Engineer: A loop lysine stands out at this site on ribonuclease P protein component 1, from a Candidatus Woesearchaeota archaeon. The target sequence is: MEKNVDILRGEFIGKQVKALNKGTEGKIIDESKNSFLIRTKNNMKKRLLKQNALFELKLKSGNALIDGNSILMKPEDRIKIRKPAQRVPKI

The starting antibody Fv, numbered sequentially along each chain, is: VH: QVQLQQSGAELARPGASVKLSCKASGYSITDRLIQWLKQRPGQGLEWIGAIYAGLGYTKFTQKFKDKATLTADKSSTTAYMQLSSLASEDSAVYYCAREADDTPNLAYWGQGTTLTVSS VL: QAVVTQESALTTSPGETVTLTCRSSTGAITESNDANWVQEKPDHLFTGLIGGTSKRAPGVPARFSGSLIGDKAALIITGAQTEDEAIYFCALWQNLQFVFGGGTKLTVL

Modelled complex:
Amino acid sequence: MEKNVDILRGEFIGKQVKALNKGTEGKIIDESKNSFLIRTKNNMKKRLLKQNALFELKLKSGNALIDGNSILMKPEDRIKIRKPAQRVPKI
Amino acid sequence: QVQLQQSGAELARPGASVKLSCKASGYSITDRLIQWLKQRPGQGLEWIGAIYAGLGYTKFTQKFKDKATLTADKSSTTAYMQLSSLASEDSAVYYCAREADDTPNLAYWGQGTTLTVSS
Amino acid sequence: QAVVTQESALTTSPGETVTLTCRSSTGAITESNDANWVQEKPDHLFTGLIGGTSKRAPGVPARFSGSLIGDKAALIITGAQTEDEAIYFCALWQNLQFVFGGGTKLTVL
């Protein structure tokens, strides 16, 4: 299982995501500081705010939970997160 | 239609523990957040915490972090809340709740479990 | 920690439109707060009405709607009915927790 720090620095575009507290899921097609743009199974585009969202990210290594408040940053800044892997709290 | 069936009323003494249950009929319990709430007589609602059992996730308020434990059993489609070191302020009605497909969070509620803690 | 404030009581009449409001001590309520409205009727009967600010739960009558108005969340009952007499709670999602308001007692006379 990938550690949270490794996951937080990875590319999110193309990944399946579910916002557990929003009842919304889809494939991430773009990312901004405050949101993901996702495509649902019905081929609809929806904006999914990061603030206060609890995300389940589907990975080959298994699913991970991400606190959306911890990634309220541009993608280029997110890939630079430097918290120690053993001290990054799981959501 | 989703129904959340909670366990029956509990009478306990101070210092004891109880385990309350919340069964979802015809529905998986591990792939949704299950919310737990408390209502004391004459008072409003308090959020205790939530569980997403499919990934082993739990979250509590600071007040309930050392009071409550949340678990779930996939095969019986039942979520559980254990309350420890019971005191008089734990006397309340406890609820479980979950989302509907198009309505996030608190759409469906259990009928509540009354806990009375007395000497 | 946020304090969520609601009117303590409101009175309306059958057929009238009534608006219940919900305010947060930490600032304007936004879509990120997933405002929920929950109805409590006698003998601890709780029913979710609205989640995600404006999304009506299955089976909830169309007279119930939710929105953001200014800095507050609102539950609007258009054409109140006598069976709408109940206590209405607002819940706001913030930092992966819900915070509940104190509830509004709605009387329909």
């Amino acid at each position: 299982m990938e550690k949270n720090v490794d996951i937080l620095r990875g590319e999110f575009i193309g990944k399946q995501v579910k916002a557990l507290n929003k009842g919304t899921e889809g494939k991430i097609i773009d990312e901004s500081k405050n949101s993901f743009l996702i495509r649902t199974k019905n081929n609809m585009k929806k904006r999914l705010l990061k603030q206060n969202a609890l995300f389940e990210l589907k990975l080959k290594s298994g699913n991970a939970l991400i606190d959306g408040n911890s990634i309220l940053m541009k993608p280029e800044d997110r890939i630079k997160i430097r918290k120690p892997a053993q001290r990054v709290p799981k959501i | 239609q989703v129904q959340l069936q909670q366990s029956g009323a509990e009478l306990a003494r101070p210092g004891a523990s109880v385990k309350l249950s919340c069964k979802a009929s015809g529905y998986s319990i591990t792939d949704r957040l299950i919310q737990w709430l408390k209502q004391r007589p004459g008072q409003g609602l308090e959020w205790i915490g939530a569980i997403y059992a499919g990934l082993g996730y739990t979250k509590f308020t600071q007040k309930f972090k050392d009071k409550a434990t949340l678990t779930a059993d996939k095969s019986s489609t039942t979520a559980y809340m254990q309350l420890s070191s019971l005191a008089s302020e734990d006397s309340a009605v406890y609820y479980c709740a979950r989302e509907a497909d198009d309505t996030p969070n608190l759409a469906y509620w259990g009928q509540g479990t009354t806990l009375t803690v007395s000497s | 920690q946020a304090v969520v404030t609601q009117e303590s009581a409101l009175t309306t009449s059958p057929g009238e439109t009534v608006t219940l409001t919900c305010r947060s001590s930490t600032g304007a309520i936004t879509e990120s707060n997933d405002a929920n409205w929950v109805q409590e009727k006698p003998d601890h009967l709780f029913t979710g009405l609205i989640g995600g600010t404006s999304k009506r739960a299955p089976g909830v009558p169309a007279r119930f709607s939710g929105s953001l108005i200014g800095d507050k969340a609102a539950l609007i009952i258009t054409g109140a009915q006598t069976e709408d007499e109940a206590i209405y709670f607002c819940a706001l999602w913030q930092n992966l927790q819900f915070v509940f308001g104190g509830g509004t007692k709605l009387t329909v006379l």

Analyst: That is target Lys22, salt-bridged to light Asp34. Every structure here, and every gain, loss or neutral effect, is a computational estimate rather than a measurement.

Engineer: With that design as the baseline, should I expect heavy Leu33 to Tyr plus heavy Leu55 to Asn to boost binding?

Analyst: No, expect a large decline. In the baseline, Leu33 rests on target Leu20, and Leu55 on target Glu56, Asn63 and Leu65. The variant cannot be placed reliably, so crowding at 33 and lost hydrophobic contact at 55 are only possibilities.

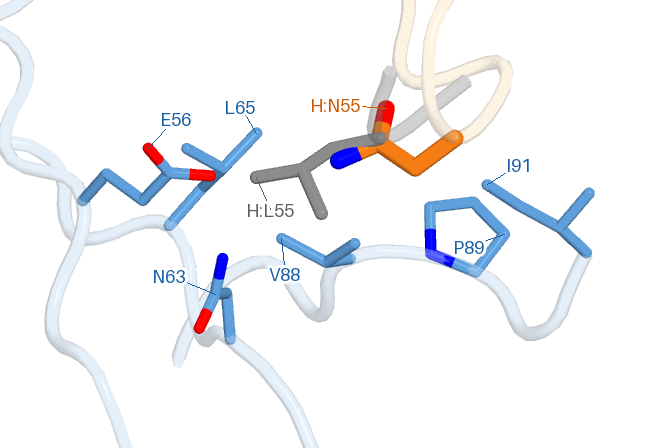
Heavy Leu55 to Asn near target Glu56, Asn63 and Leu65, with the old side chain gray, the new one orange and target residues blue. These views use one predicted model apiece and draw its polar contacts as dashes; the description keeps to bonds found in a majority of the models.

Engineer: Should heavy Asp101 to Glu with light Trp93 to Tyr count as a gain?

Analyst: No, predicted binding is about neutral. Position 101 loses only a glancing contact with target Gly23. Tyr93 still lies against target Asn21 and Asn52 but lacks tryptophan's hydrogen bond to the Asn52 backbone. The smaller ring may suffice.

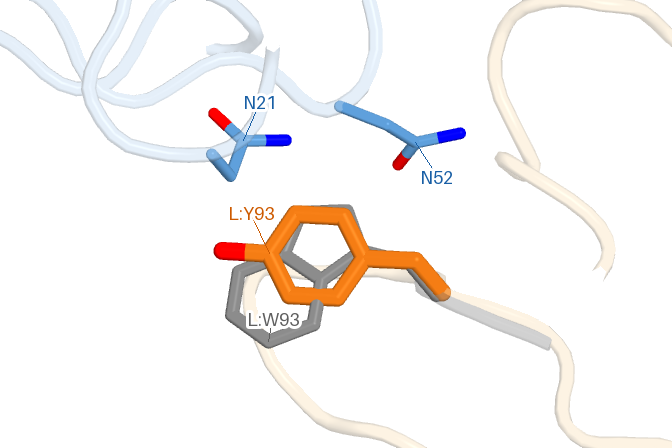
Light Trp93 to Tyr beside target Asn21 and Asn52.

Engineer: Is binding enhanced by light Leu96 to Phe?

Analyst: No, it is predicted to diminish. Phenylalanine keeps leucine's contacts with target Leu54 and Asp67 and adds Asn52 and Ala53. However, the backbone hydrogen bond to Asn52 passes from light Asn95 to light Ser32, suggesting that the ring's bulk displaces its neighbours.

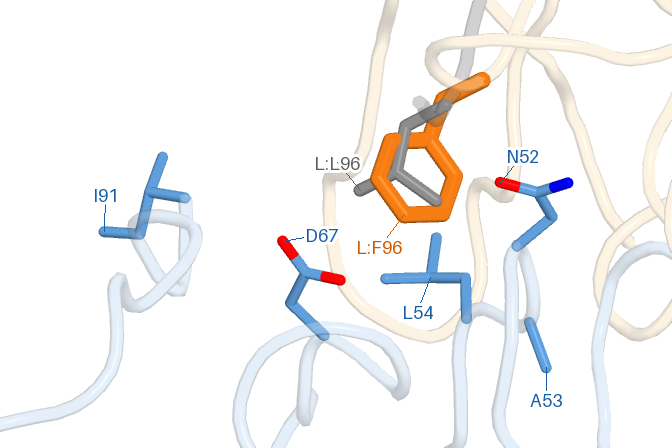
Light Leu96 to Phe among target Asn52, Ala53, Leu54 and Asp67.

Engineer: Is light Ser32 to Gly with light Leu96 to Glu likely to be harmful?

Analyst: Yes, likely very harmful, and no dependable pose emerges. Glycine removes the hydroxyl from a residue that meets target Lys22, Gln51 and Asn52. Glutamate would put negative charge by target Leu54 and the already acidic Asp67. Either could contribute.

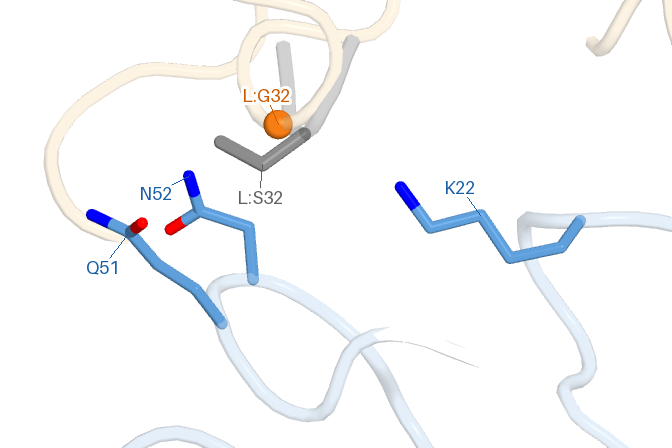
Light Ser32 to Gly, laid onto the earlier design's pose, near target Lys22, Gln51 and Asn52.

Engineer: Does heavy Asp31 to Lys with light Glu31 to Gly give better affinity than the baseline?

Analyst: No, predicted affinity is about equal. Heavy 31 hydrogen-bonds to target Lys18 through its backbone, which may be why charge reversal is tolerated. Light 31 only brushes target Lys22, before and after.

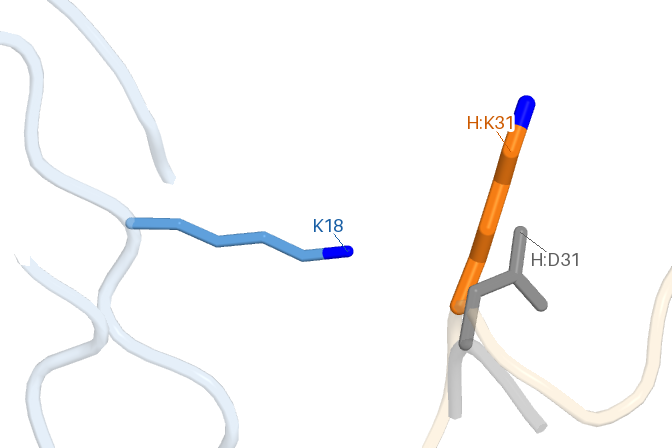
Heavy Asp31 to Lys beside target Lys18.

Engineer: Should I expect a boost from heavy Tyr57 to Leu?

Analyst: No, expect a steep decline. Tyrosine covers target Leu54 and Leu65. Leucine keeps Leu65 but trades Leu54 for Lys90 and Ile91 at the target's tail. Hydrophobicity alone seems insufficient without the ring's breadth.

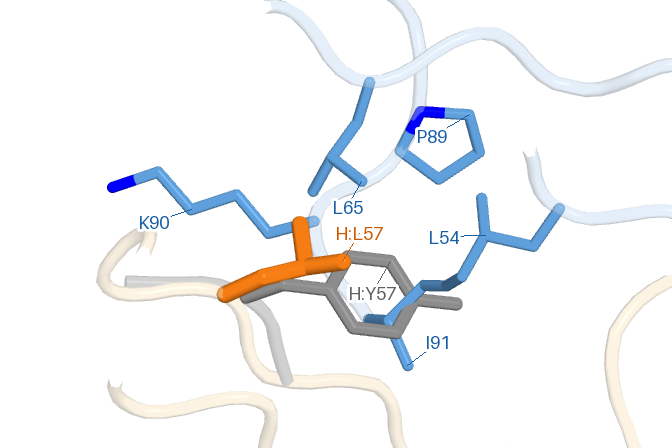
Heavy Tyr57 to Leu with target Leu54, Leu65, Lys90 and Ile91.

Engineer: Is heavy Tyr52 to Ser with heavy Leu55 to Glu a gain-of-binding variant?

Analyst: No, it is predicted to lose heavily, with no trustworthy pose. Tyr52 sits against target Leu20 and hydrogen-bonds to target Glu56. Serine is probably too short for that, while Glu55 could repel Glu56. This trial cannot separate the effects.

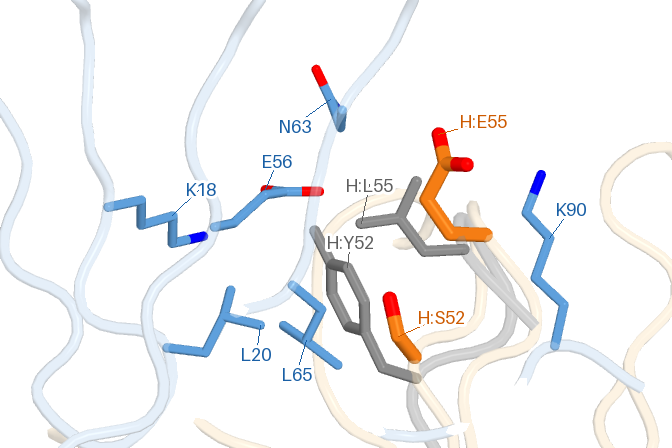
Heavy Tyr52 to Ser and Leu55 to Glu near target Leu20, Glu56 and Leu65.

Engineer: Does heavy Leu33 to Ala enhance binding?

Analyst: No, modelled binding is diminished. Alanine no longer reaches target Leu20. Heavy Tyr52 also shifts from Leu20 to target Leu54 and loses its hydrogen bond to Glu56, so Leu33 may help position that ring.

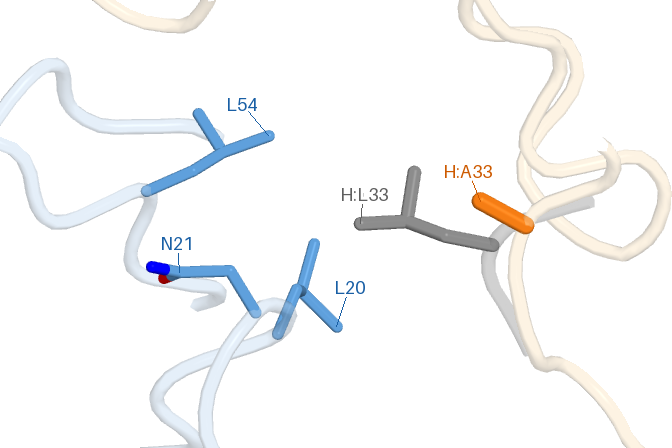
Heavy Leu33 to Ala near target Leu20, Asn21 and Leu54.

Engineer: Is heavy Leu55 to Tyr with light Gln94 to Ser likely to hurt?

Analyst: Yes, it likely does. Tyr55 adds hydrogen bonds to target Glu56 and Asn63 and reaches target Val88 and Ile91. But heavy Tyr52 loses Glu56 and heavy Leu33 loses target Leu20, so the new ring may compete with established contacts. Light 94 stays peripheral.

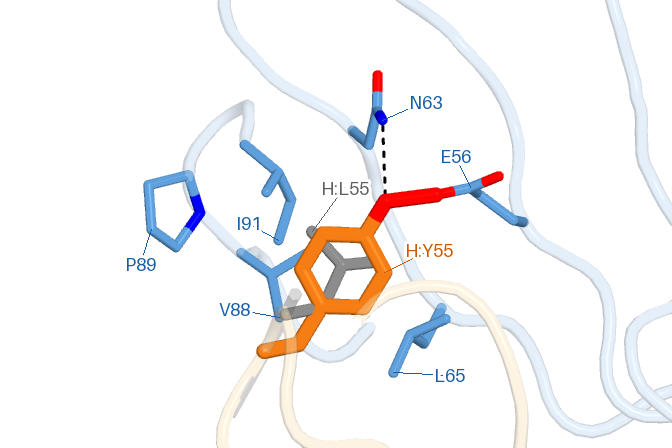
Heavy Leu55 to Tyr with target Glu56, Asn63, Leu65, Val88 and Ile91.

Engineer: Does light Asp34 to Gln improve on the baseline's affinity?

Analyst: No, computed affinity is poorer. Glutamine keeps the hydrogen bond to target Asn21 and still touches Lys22, but a neutral amide cannot form the salt bridge. That lost charge pairing is the likeliest cause.

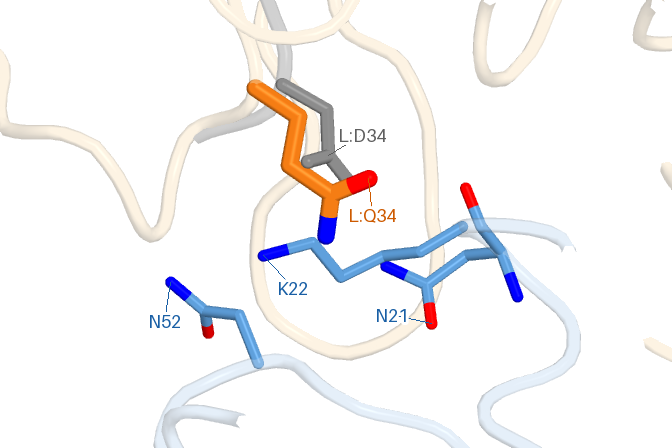
Light Asp34 to Gln beside target Asn21 and Lys22.

Engineer: Should I expect heavy Asp102 to Gly to boost binding?

Analyst: Yes, a boost is likely, and this becomes the baseline. Aspartate makes no lasting contact, whereas glycine grazes target Lys22 and Gly23. Heavy Leu33 also gains target Leu54, though heavy Pro104 leaves Lys22 and heavy Asp31 loses its bond to Lys18. Glycine's flexibility may let CDR-H3 settle closer.

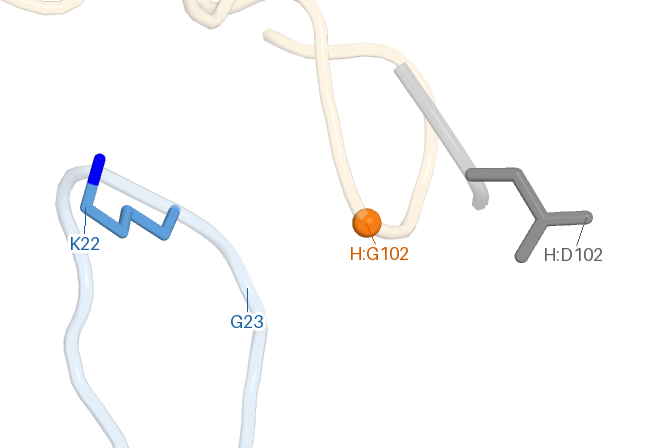
Heavy Asp102 to Gly near target Lys22 and Gly23.

Engineer: Should heavy Glu99 to Ile with light Ser32 to Ala be considered a gain?

Analyst: Yes, it gains predicted binding, and both substitutions join Gly102 in the baseline. Glu99 hardly meets the target, while isoleucine nestles against target Asn21 and Lys22. Heavy Gly102 and Thr103 now form backbone-to-backbone hydrogen bonds with target Gly23 and Lys22, respectively, though heavy Asn105 releases Asn21. Ala32 gives up serine's side-chain bond to target Asn52 but keeps the backbone one. A better-seated CDR-H3 is a plausible reason, but neither substitution is tested alone.

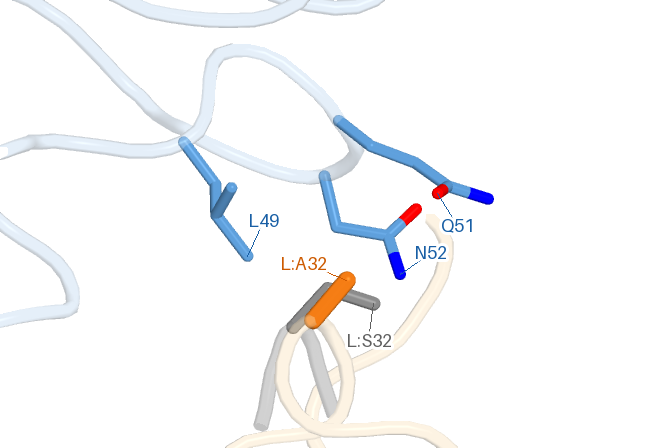
Light Ser32 to Ala near target Leu49, Gln51 and Asn52.

Engineer: Is binding enhanced by heavy Asp101 to Met with light Ala32 to Pro?

Analyst: No, it is expected to diminish. Methionine finds no stable partner. Proline keeps alanine's contacts with target Gln51 and Asn52 and adds Leu49, so the contacts don't explain the drop.

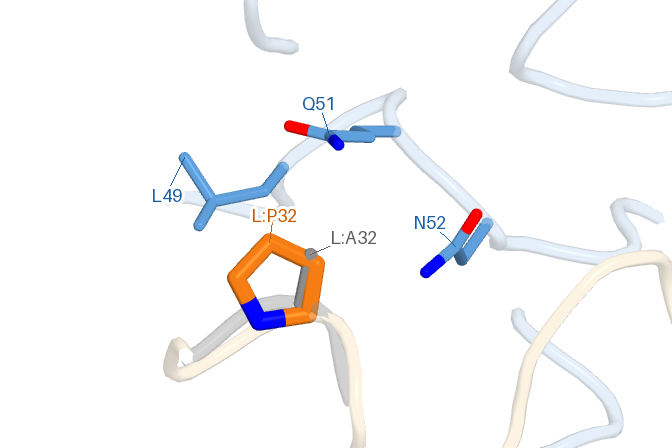
Light Ala32 to Pro beside target Leu49, Gln51 and Asn52.

Engineer: Is light Ala32 to Met with light Gln94 to Ile likely to be harmful?

Analyst: Yes, likely harmful. Methionine also reaches target Leu49, while position 94 still only skims target Asn52. Light Trp93 and Asn95 even gain backbone bonds to Asn52, leaving the cause unclear.

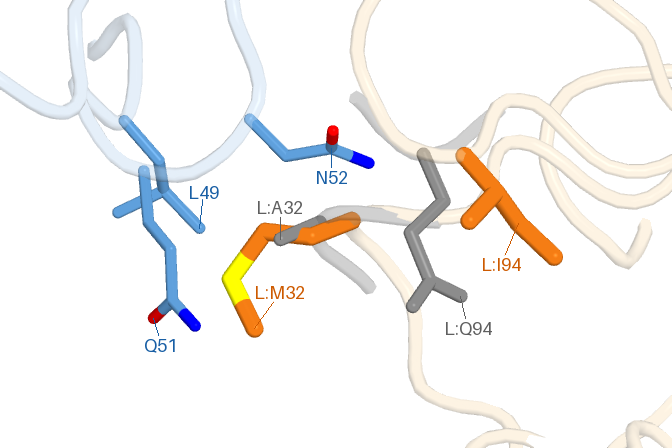
Light Ala32 to Met and Gln94 to Ile near target Leu49, Gln51 and Asn52.

Engineer: Does heavy Asp31 to Thr with heavy Asp101 to His give better affinity than the baseline?

Analyst: No, predicted affinity is poorer. The backbone bond to target Lys18 and the faint contact with target Gly23 both persist, offering no explanation. Both substitutions remove negative charge near a lysine-bearing site, but the earlier variant carrying heavy Lys31 holds level, so charge is an uncertain cause.

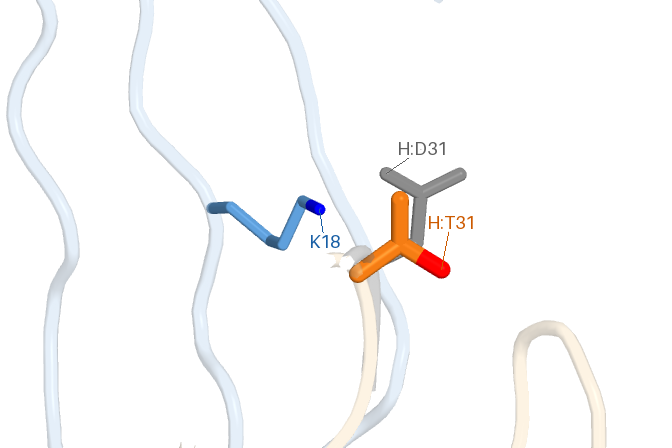
Heavy Asp31 to Thr beside target Lys18.

Engineer: Which design comes out best overall?

Analyst: The one carrying heavy Glu99 to Ile, heavy Asp102 to Gly and light Ser32 to Ala. It is predicted to bind far better than the start, with a confidently modelled interface. Its sequence is: VH: QVQLQQSGAELARPGASVKLSCKASGYSITDRLIQWLKQRPGQGLEWIGAIYAGLGYTKFTQKFKDKATLTADKSSTTAYMQLSSLASEDSAVYYCARIADGTPNLAYWGQGTTLTVSS VL: QAVVTQESALTTSPGETVTLTCRSSTGAITEANDANWVQEKPDHLFTGLIGGTSKRAPGVPARFSGSLIGDKAALIITGAQTEDEAIYFCALWQNLQFVFGGGTKLTVL

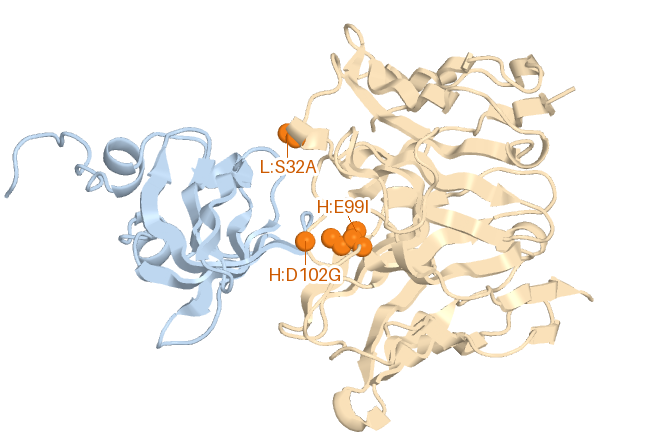
The whole final complex, with the target pale blue, the binder pale orange and side chains that differ from the start as orange spheres.

Engineer: So what does this target want from a binder?

Analyst: The predictions favor covering target Leu20, Leu54 and Leu65 with leucines at heavy 33, heavy 55 and light 96 and tyrosines at heavy 52 and 57, with Tyr52 also bonding to target Glu56. Around target Lys22, they favor acidic light Asp34 and a CDR-H3 with Gly102 that pairs backbone to backbone with the target loop. Hydrophobic heavy Ile99 and small light Ala32 are favored as a pair, and light 93 appears to accept tryptophan or tyrosine.

They argue against shrinking heavy 33 or 57, enlarging light 96 or neutralizing light 34. Less certainly, since these come with other substitutions, they disfavor polar replacements for the interface leucines and extra bulk at heavy 55 or light 32. Added contacts alone are a poor guide to predicted binding here.